A binder to this site on a PRD domain from Eubacteriales has to cover hydrophobic side chains on helices and a loop while accommodating the charged and polar groups around them. All structures and binding effects described here are computed predictions, not laboratory measurements.

Target sequence: MNEMETLYERLAILEQGGLITPHVSEQVKKIIGLVFERKERPDMEKLEMFTTHIAMAIQRILNGERENPLDDAVLAGLREEAVYPDAERFAQNIYEHTDIEFPEVEKGYLVVHLCNLFS

Starting nanobody (VHH): QLQLVESGGGLVQAGGSLRLSCTASGSTPPNGWFRQGPGKEREFVAVIGPKGDSTYYVDSVKGRFTISRDNAKNTLYLQMNSLKSEDTAVYYCAARNKKKKTLGYWGKGTRVTVSS

Backbone model:
């Protein structure tokens, strides 16, 4: 089973479990496609974790659920990460290629997850 | 009206075990466990399918946690073994919201603290 099929199977399991809808699964598949277009690919363990995190984040956004904002100190520290510019650029690609309207608090968590993914 | 009541949380030493319970007051059985650690977003822990024959776990708890359900008691369980400090969180059970077609009803949570 290739890497992309493994991630798709993970999304199918989340759907079967009632954690995400088919629409969320399709949006995450677009994001996975963007990751696979990159010259340098994250390791598979990080990508599996990211896939689950982003699927759950998108689902709670569509459910109208709200997370508490990240601490300003955490956000400031995040900007010092070497991968932060890359993570921010990738987040913009996600916003442009999905139909999800990310609230500001969710943009903060997304960048945390992307920094972890690219580190 | 659906109410979910979690219980079984507490303070436990690293390496120890706890069993969480979630009892639903309505006809919709609870299906999933989530947790929220200090300063973190809520994360998925485990889910059980409607027939009780399929389970899925977040990778960090696989092999240590077991989700199960007693349909006669309308109660969901989470057996947590080999607990680690990173398992410290408030644990929430969840049930399906038919209108959203996903898990959307939540309990108040039960606190689990794992000491070193």
């Amino acid at each position: 089973m290739n890497e992309m099929e493994t991630l798709y199977e993970r999304l199918a399991i989340l759907e079967q479990g009632g954690l995400i809808t088919p629409h969320v699964s399709e949006q995450v598949k677009k994001i996975i496609g963007l990751v696979f277009e990159r010259k340098e690919r994250p390791d598979m363990e990080k990508l599996e974790m990211f896939t689950t995190h982003i699927a759950m984040a998108i689902q709670r956004i569509l459910n109208g659920e709200r997370e508490n904002p990240l601490d300003d100190a955490v956000l400031a520290g995040l900007r010092e990460e070497a991968v932060y510019p890359d993570a921010e650029r990738f987040a913009q690609n996600i916003y442009e290629h999905t139909d999800i309207e990310f609230p500001e608090v969710e943009k903060g968590y997304l960048v945390v997850h992307l920094c972890n993914l690219f580190s | 009206q659906l109410q979910l009541v979690e219980s079984g949380g507490g303070l436990v030493q690293a390496g120890g075990s706890l069993r969480l319970s979630c009892t639903a007051s309505g006809s919709t059985p609870p299906n999933g466990w989530f947790r929220q650690g200090p300063g973190k977003e809520r994360e998925f822990v485990a889910v059980i399918g409607p027939k009780g024959d399929s389970t899925y776990y977040v990778d960090s708890v696989k092999g240590r946690f077991t989700i199960s359900r007693d349909n006669a008691k309308n109660t969901l369980y989470l057996q947590m073994n080999s607990l680690k400090s990173e398992d410290t969180a408030v644990y929430y059970c969840a049930a399906r919201n038919k209108k959203k077609k996903t898990l959307g009803y939540w309990g108040k949570g039960t606190r689990v603290t794992v000491s070193s």

Numbering is sequential along each chain, not an antibody scheme. Initially, the nanobody's Phe34, Phe44, Val47, Thr102 and Leu103 surround target Leu19, while its Glu41 and Asp59 form salt bridges with target Arg60 and Arg10, respectively. Each mutant is made from the current lead, the best nanobody so far.

The first mutant has tyrosine in place of Lys100, which rests against target Asn63 and hydrogen-bonds to its backbone. Its predicted affinity comes out about even with the starting design, which remains the current lead. Tyrosine makes no lasting contact, suggesting that the lysine's bond contributes little.

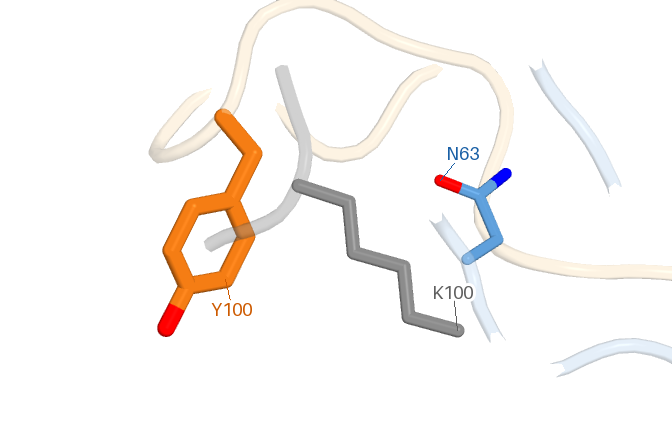
Tyrosine (orange) in place of Lys100 (gray), with target Asn63 (blue). Only one of the repeated predictions is pictured each time, with dashes for its possible hydrogen bonds; the discussion ignores those that don't recur across predictions.

Glycine in place of Val47 comes with isoleucine in place of Leu103. Both old residues touch target Leu19; Val47 also meets target Gly17, and Leu103 shares a backbone hydrogen bond with target Gly18. The pair is predicted to be a weaker hit and is dropped. No reliable pose emerges; lost packing around Leu19 is plausible, but neither mutation is isolated.

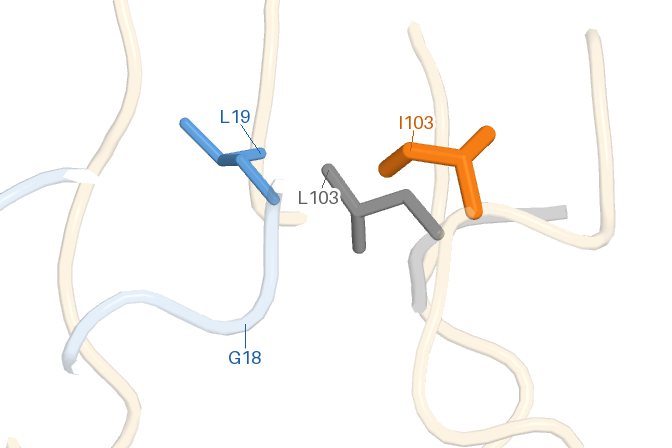
Isoleucine in place of Leu103, with target Gly18 and Leu19.

Methionine in place of Thr102 alters a residue lying against target Leu19, Ile20 and Gln59. The modelled interface binds about as well, and threonine stays. Methionine keeps Gln59 and exchanges the others for target Thr21 and Asn63, apparently an even trade.

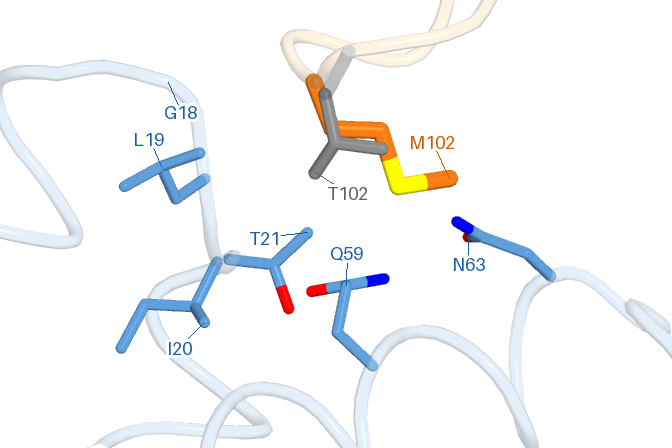
Methionine in place of Thr102, with target Leu19, Thr21, Gln59 and Asn63.

Next is arginine in place of Tyr56, which hydrogen-bonds to target Arg10 and covers target Ile13 and Leu14. This mutant is a weaker predicted binder than the current lead and is set aside. Its placement is uncertain, but a positive charge probably suits neither Arg10 nor the hydrophobic pair.

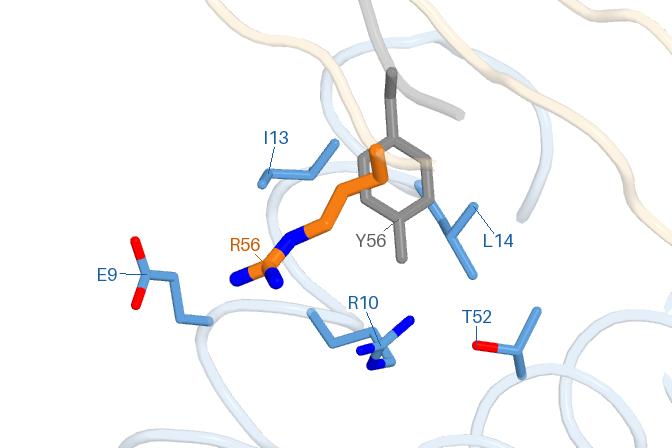
Arginine in place of Tyr56, with target Arg10, Ile13 and Leu14.

Valine in place of Tyr56 involves the same contacts. Predicted binding stays roughly put, so tyrosine remains. Valine touches only target Ile13, which suggests that the ring and its hydrogen bond are dispensable.

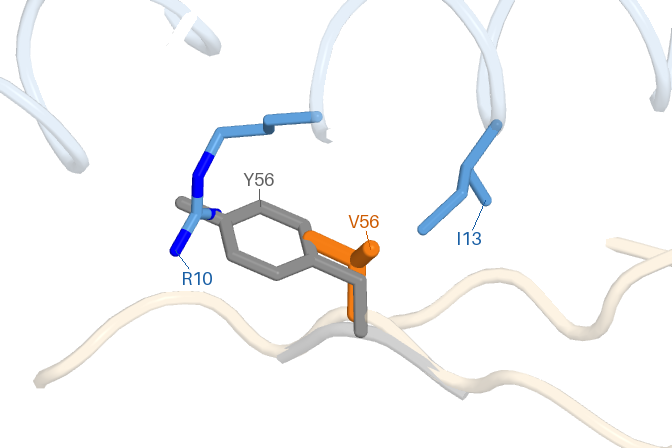
Valine in place of Tyr56, with target Arg10 and Ile13 and the old binder overlaid on the new pose.

Valine in place of Thr102 returns to the residue beside target Leu19, Ile20 and Gln59. Our model suggests that it enhances recognition, and this mutant becomes the current lead. Valine keeps those neighbours and adds target Gly18 and Thr21. Exchanging a hydroxyl for a methyl preserves the branched shape and probably suits this largely nonpolar loop.

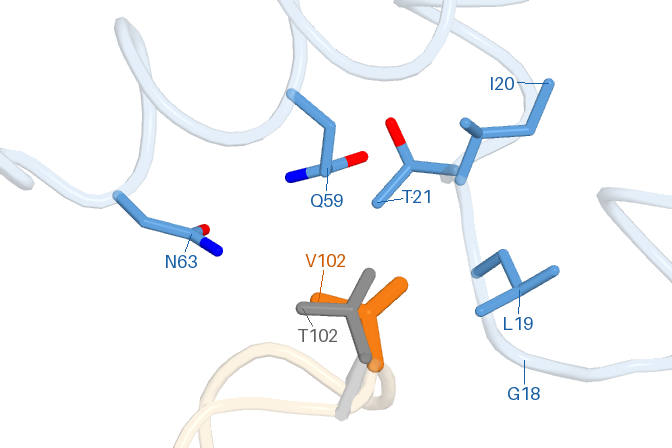
Valine in place of Thr102, with target Gly18 through Thr21 and Gln59.

Aspartate in place of Val47 and lysine in place of Val102 change two residues that touch target Leu19 and its neighbours. Computed affinity comes out far behind, and both valines stay. No dependable pose is found. Burying charge against a leucine is a likely cost, though either mutation could be responsible.

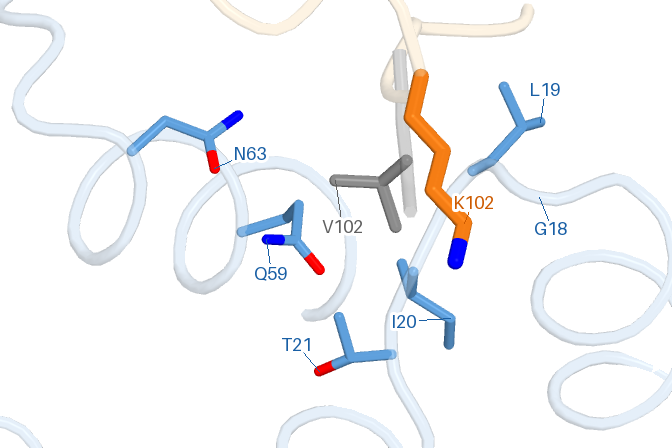
Lysine in place of Val102, with target Gly18 through Thr21 and Gln59.

Alanine in place of Pro50, which has no persistent contact, accompanies leucine in place of Tyr56, now touching only target Ile13. The result is a stronger predicted hit and becomes the current lead. Ala50 makes no stable contact, Leu56 covers target Ile13 and Leu14, and binder Asp59 is no longer near the like charge of target Glu48. Better hydrophobic fit or reduced repulsion may help, but the credit cannot be divided between the mutations.

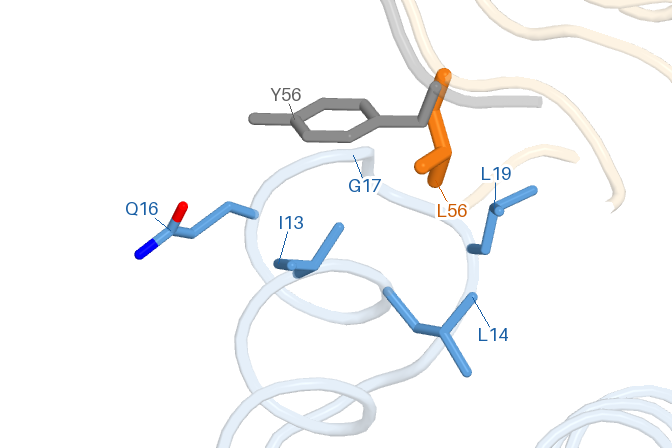
Leucine in place of Tyr56, with target Ile13, Leu14 and Leu19.

Tyrosine in place of Leu56, on target Ile13 and Leu14, is paired with lysine in place of Leu103, whose backbone bonds to target Gly18. The interface is predicted to bind far worse, and both are discarded. The pose is unresolved. Since earlier designs accommodate Tyr56, suspicion falls mainly on the new charge at 103.

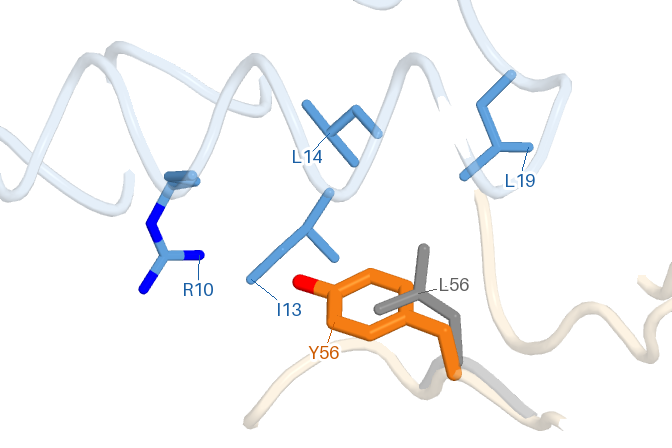
Tyrosine in place of Leu56, overlaid on the earlier pose, with target Arg10, Ile13 and Leu14.

Glycine in place of Asn31 removes a side chain with no consistent target contact. Predicted binding goes up, making this the current lead. Gly31 only grazes target Gly17 and Leu19, but the nanobody shifts: its Val47, Ser54 and Leu56 gain target Leu14, Ile13 and Arg10, respectively. Its Asp59 loses the salt bridge, and its Val102 leaves target Gly18 and Ile20. The extra room or flexibility may let it settle against the helix.

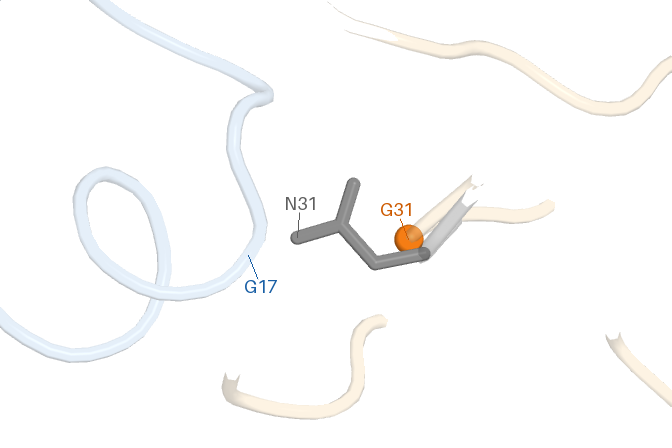
Glycine in place of Asn31, with target Gly17 and the old binder overlaid on the new pose.

Tryptophan in place of Leu103 enlarges a residue that now touches target Leu19 and Gln59, with a backbone hydrogen bond to target Asn63. The mutant is a far weaker predicted binder, so leucine stays. No trustworthy pose shows why, but the indole may be too bulky.

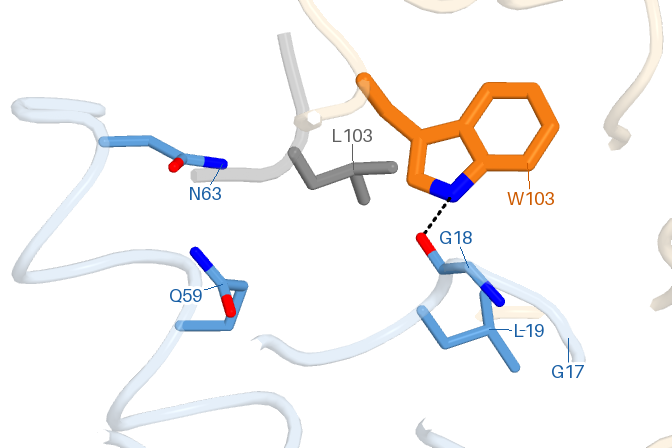
Tryptophan in place of Leu103, with target Leu19, Gln59 and Asn63.

Phenylalanine in place of Val47 changes the residue against target Leu14, Gly17 and Leu19. Our model suggests that it greatly hinders recognition, and valine is retained. The complex cannot be placed with confidence; the ring probably overfills a space that valine fits.

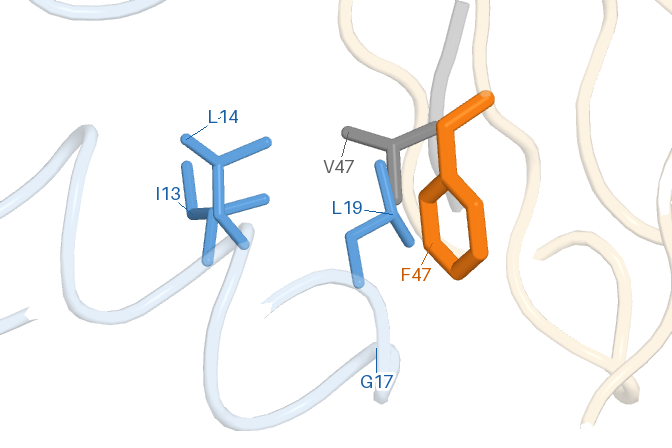
Phenylalanine in place of Val47, with target Leu14, Gly17 and Leu19.

Glutamine in place of Arg96 shortens a side chain resting on target Gly18. Expected affinity comes out behind the current lead, which stands. Glutamine only brushes Gly18, while binder Phe44 loses target Met56 and binder Val102 loses target Asn63. Arginine's reach may help seat the interface.

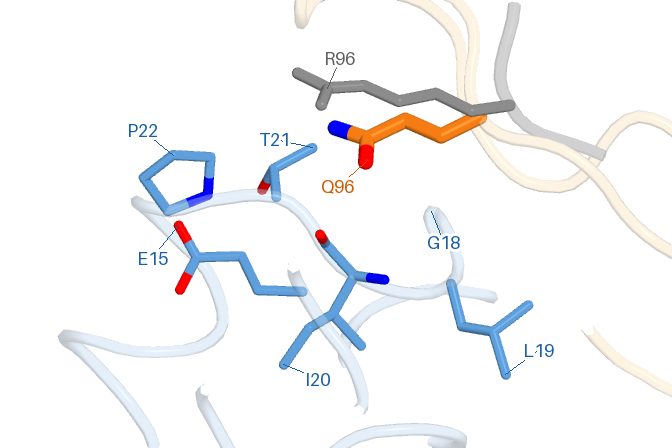
Glutamine in place of Arg96, with target Glu15, Gly18 and Leu19.

Tryptophan in place of Ser54, which touches target Ile13, comes with glutamine in place of Val102, which touches target Asn63. This is a far weaker hit in the model and is not kept. The nanobody shifts, Trp54 meets target Gly17, and Gln102 hydrogen-bonds to target Gln59 and Asn63. Binder Val47 and Leu56 lose target Leu14 and Arg10, respectively, so the new bonds apparently cannot repay the disturbed packing.

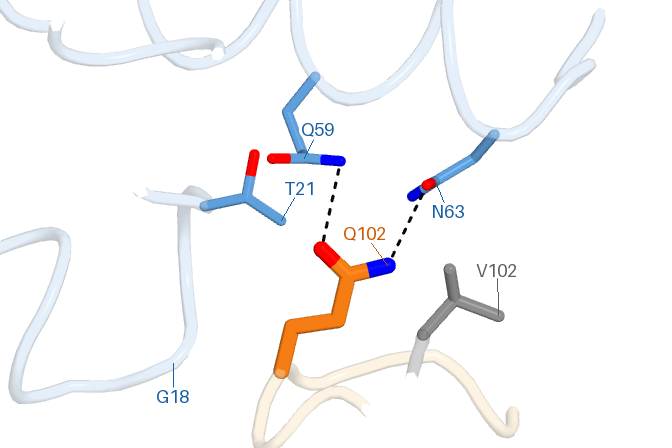
Glutamine in place of Val102, with target Gln59 and Asn63 and the old binder overlaid on the new pose.

Serine in place of Lys51, which lacks a regular contact, joins tyrosine in place of Leu56, which lies on target Arg10, Ile13 and Leu14. Computed binding goes down, and the current lead is unchanged. Tyr56 keeps the hydrophobic pair and hydrogen-bonds to Arg10, and binder Asp59 regains its salt bridge, though near target Glu48 again. Binder Val47 and Ser54 lose target Leu14 and Ile13, which may outweigh the polar gains.

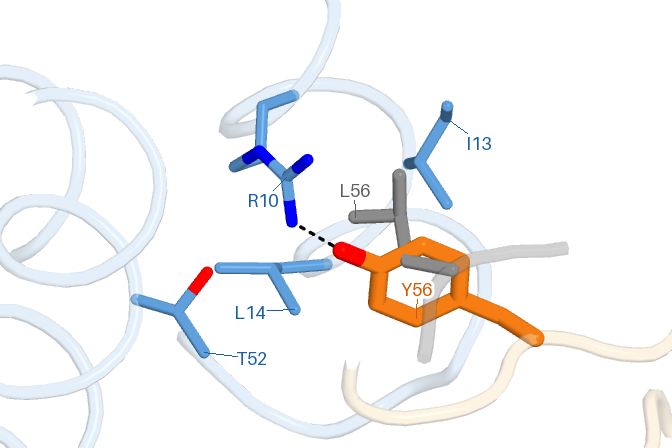
Tyrosine in place of Leu56, with target Arg10, Ile13, Leu14 and Thr52.

Another mutant combines tyrosine in place of Pro29, threonine in place of Gly49 and isoleucine in place of Gly104. Gly49 skims target Gln16 and Gly17; the others have no sustained contact. The modelled interface binds better, and all three are kept. Thr49 meets target Ile13 and Gln16, Ile104 covers target Leu19 and Gln59, and Tyr29 finds no steady partner. Side chains where there were none plausibly outweigh contacts lost by binder Phe44, Val102 and Leu103, though no mutation is tested alone.

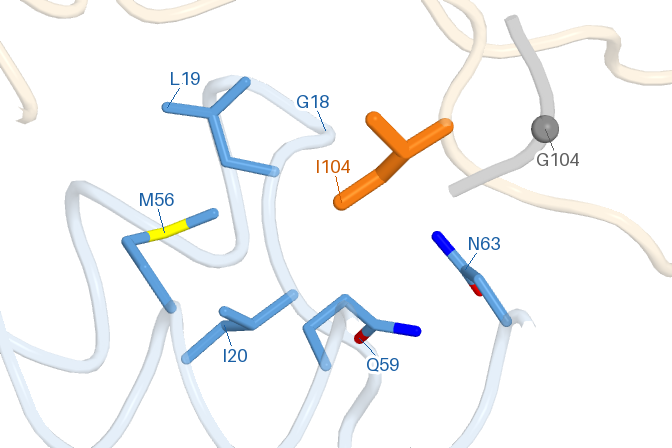
Isoleucine in place of Gly104, with target Leu19, Met56 and Gln59.

This mutant is the best overall, with a confidently modelled interface and far better predicted binding than the start. It carries Tyr29, Gly31, Thr49, Ala50, Leu56, Val102 and Ile104.

Final sequence: QLQLVESGGGLVQAGGSLRLSCTASGSTYPGGWFRQGPGKEREFVAVITAKGDSTLYVDSVKGRFTISRDNAKNTLYLQMNSLKSEDTAVYYCAARNKKKKVLIYWGKGTRVTVSS

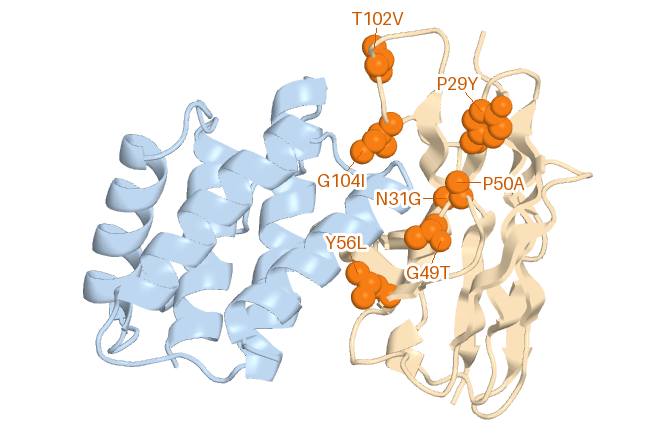
The final complex, target pale blue and binder pale orange, with side chains that differ from the start as orange spheres.

The predictions favor closely fitted hydrophobic cover for target Leu19, supplied by binder Phe34, Phe44, Val47 and Ile104, and packing along the target's Ile13 helix by binder Thr49, Ser54 and Leu56. Elsewhere on the nanobody they favor glycine at 31, arginine at 96 and leucine at 103. Valine at 102 helps when introduced, although its contacts later fade. Binder Gln36, Glu41 and the Arg42 backbone retain polar links to target Glu67, Arg60 and His113, but their contribution is untested.

The predictions argue against large rings at binder positions 47 and 103 and arginine at 56. Paired mutations also caution, less directly, against charge at 47, 102 or 103 and glycine at 47. Added hydrogen bonds or salt bridges are not favored when they come at the expense of packing on the helix.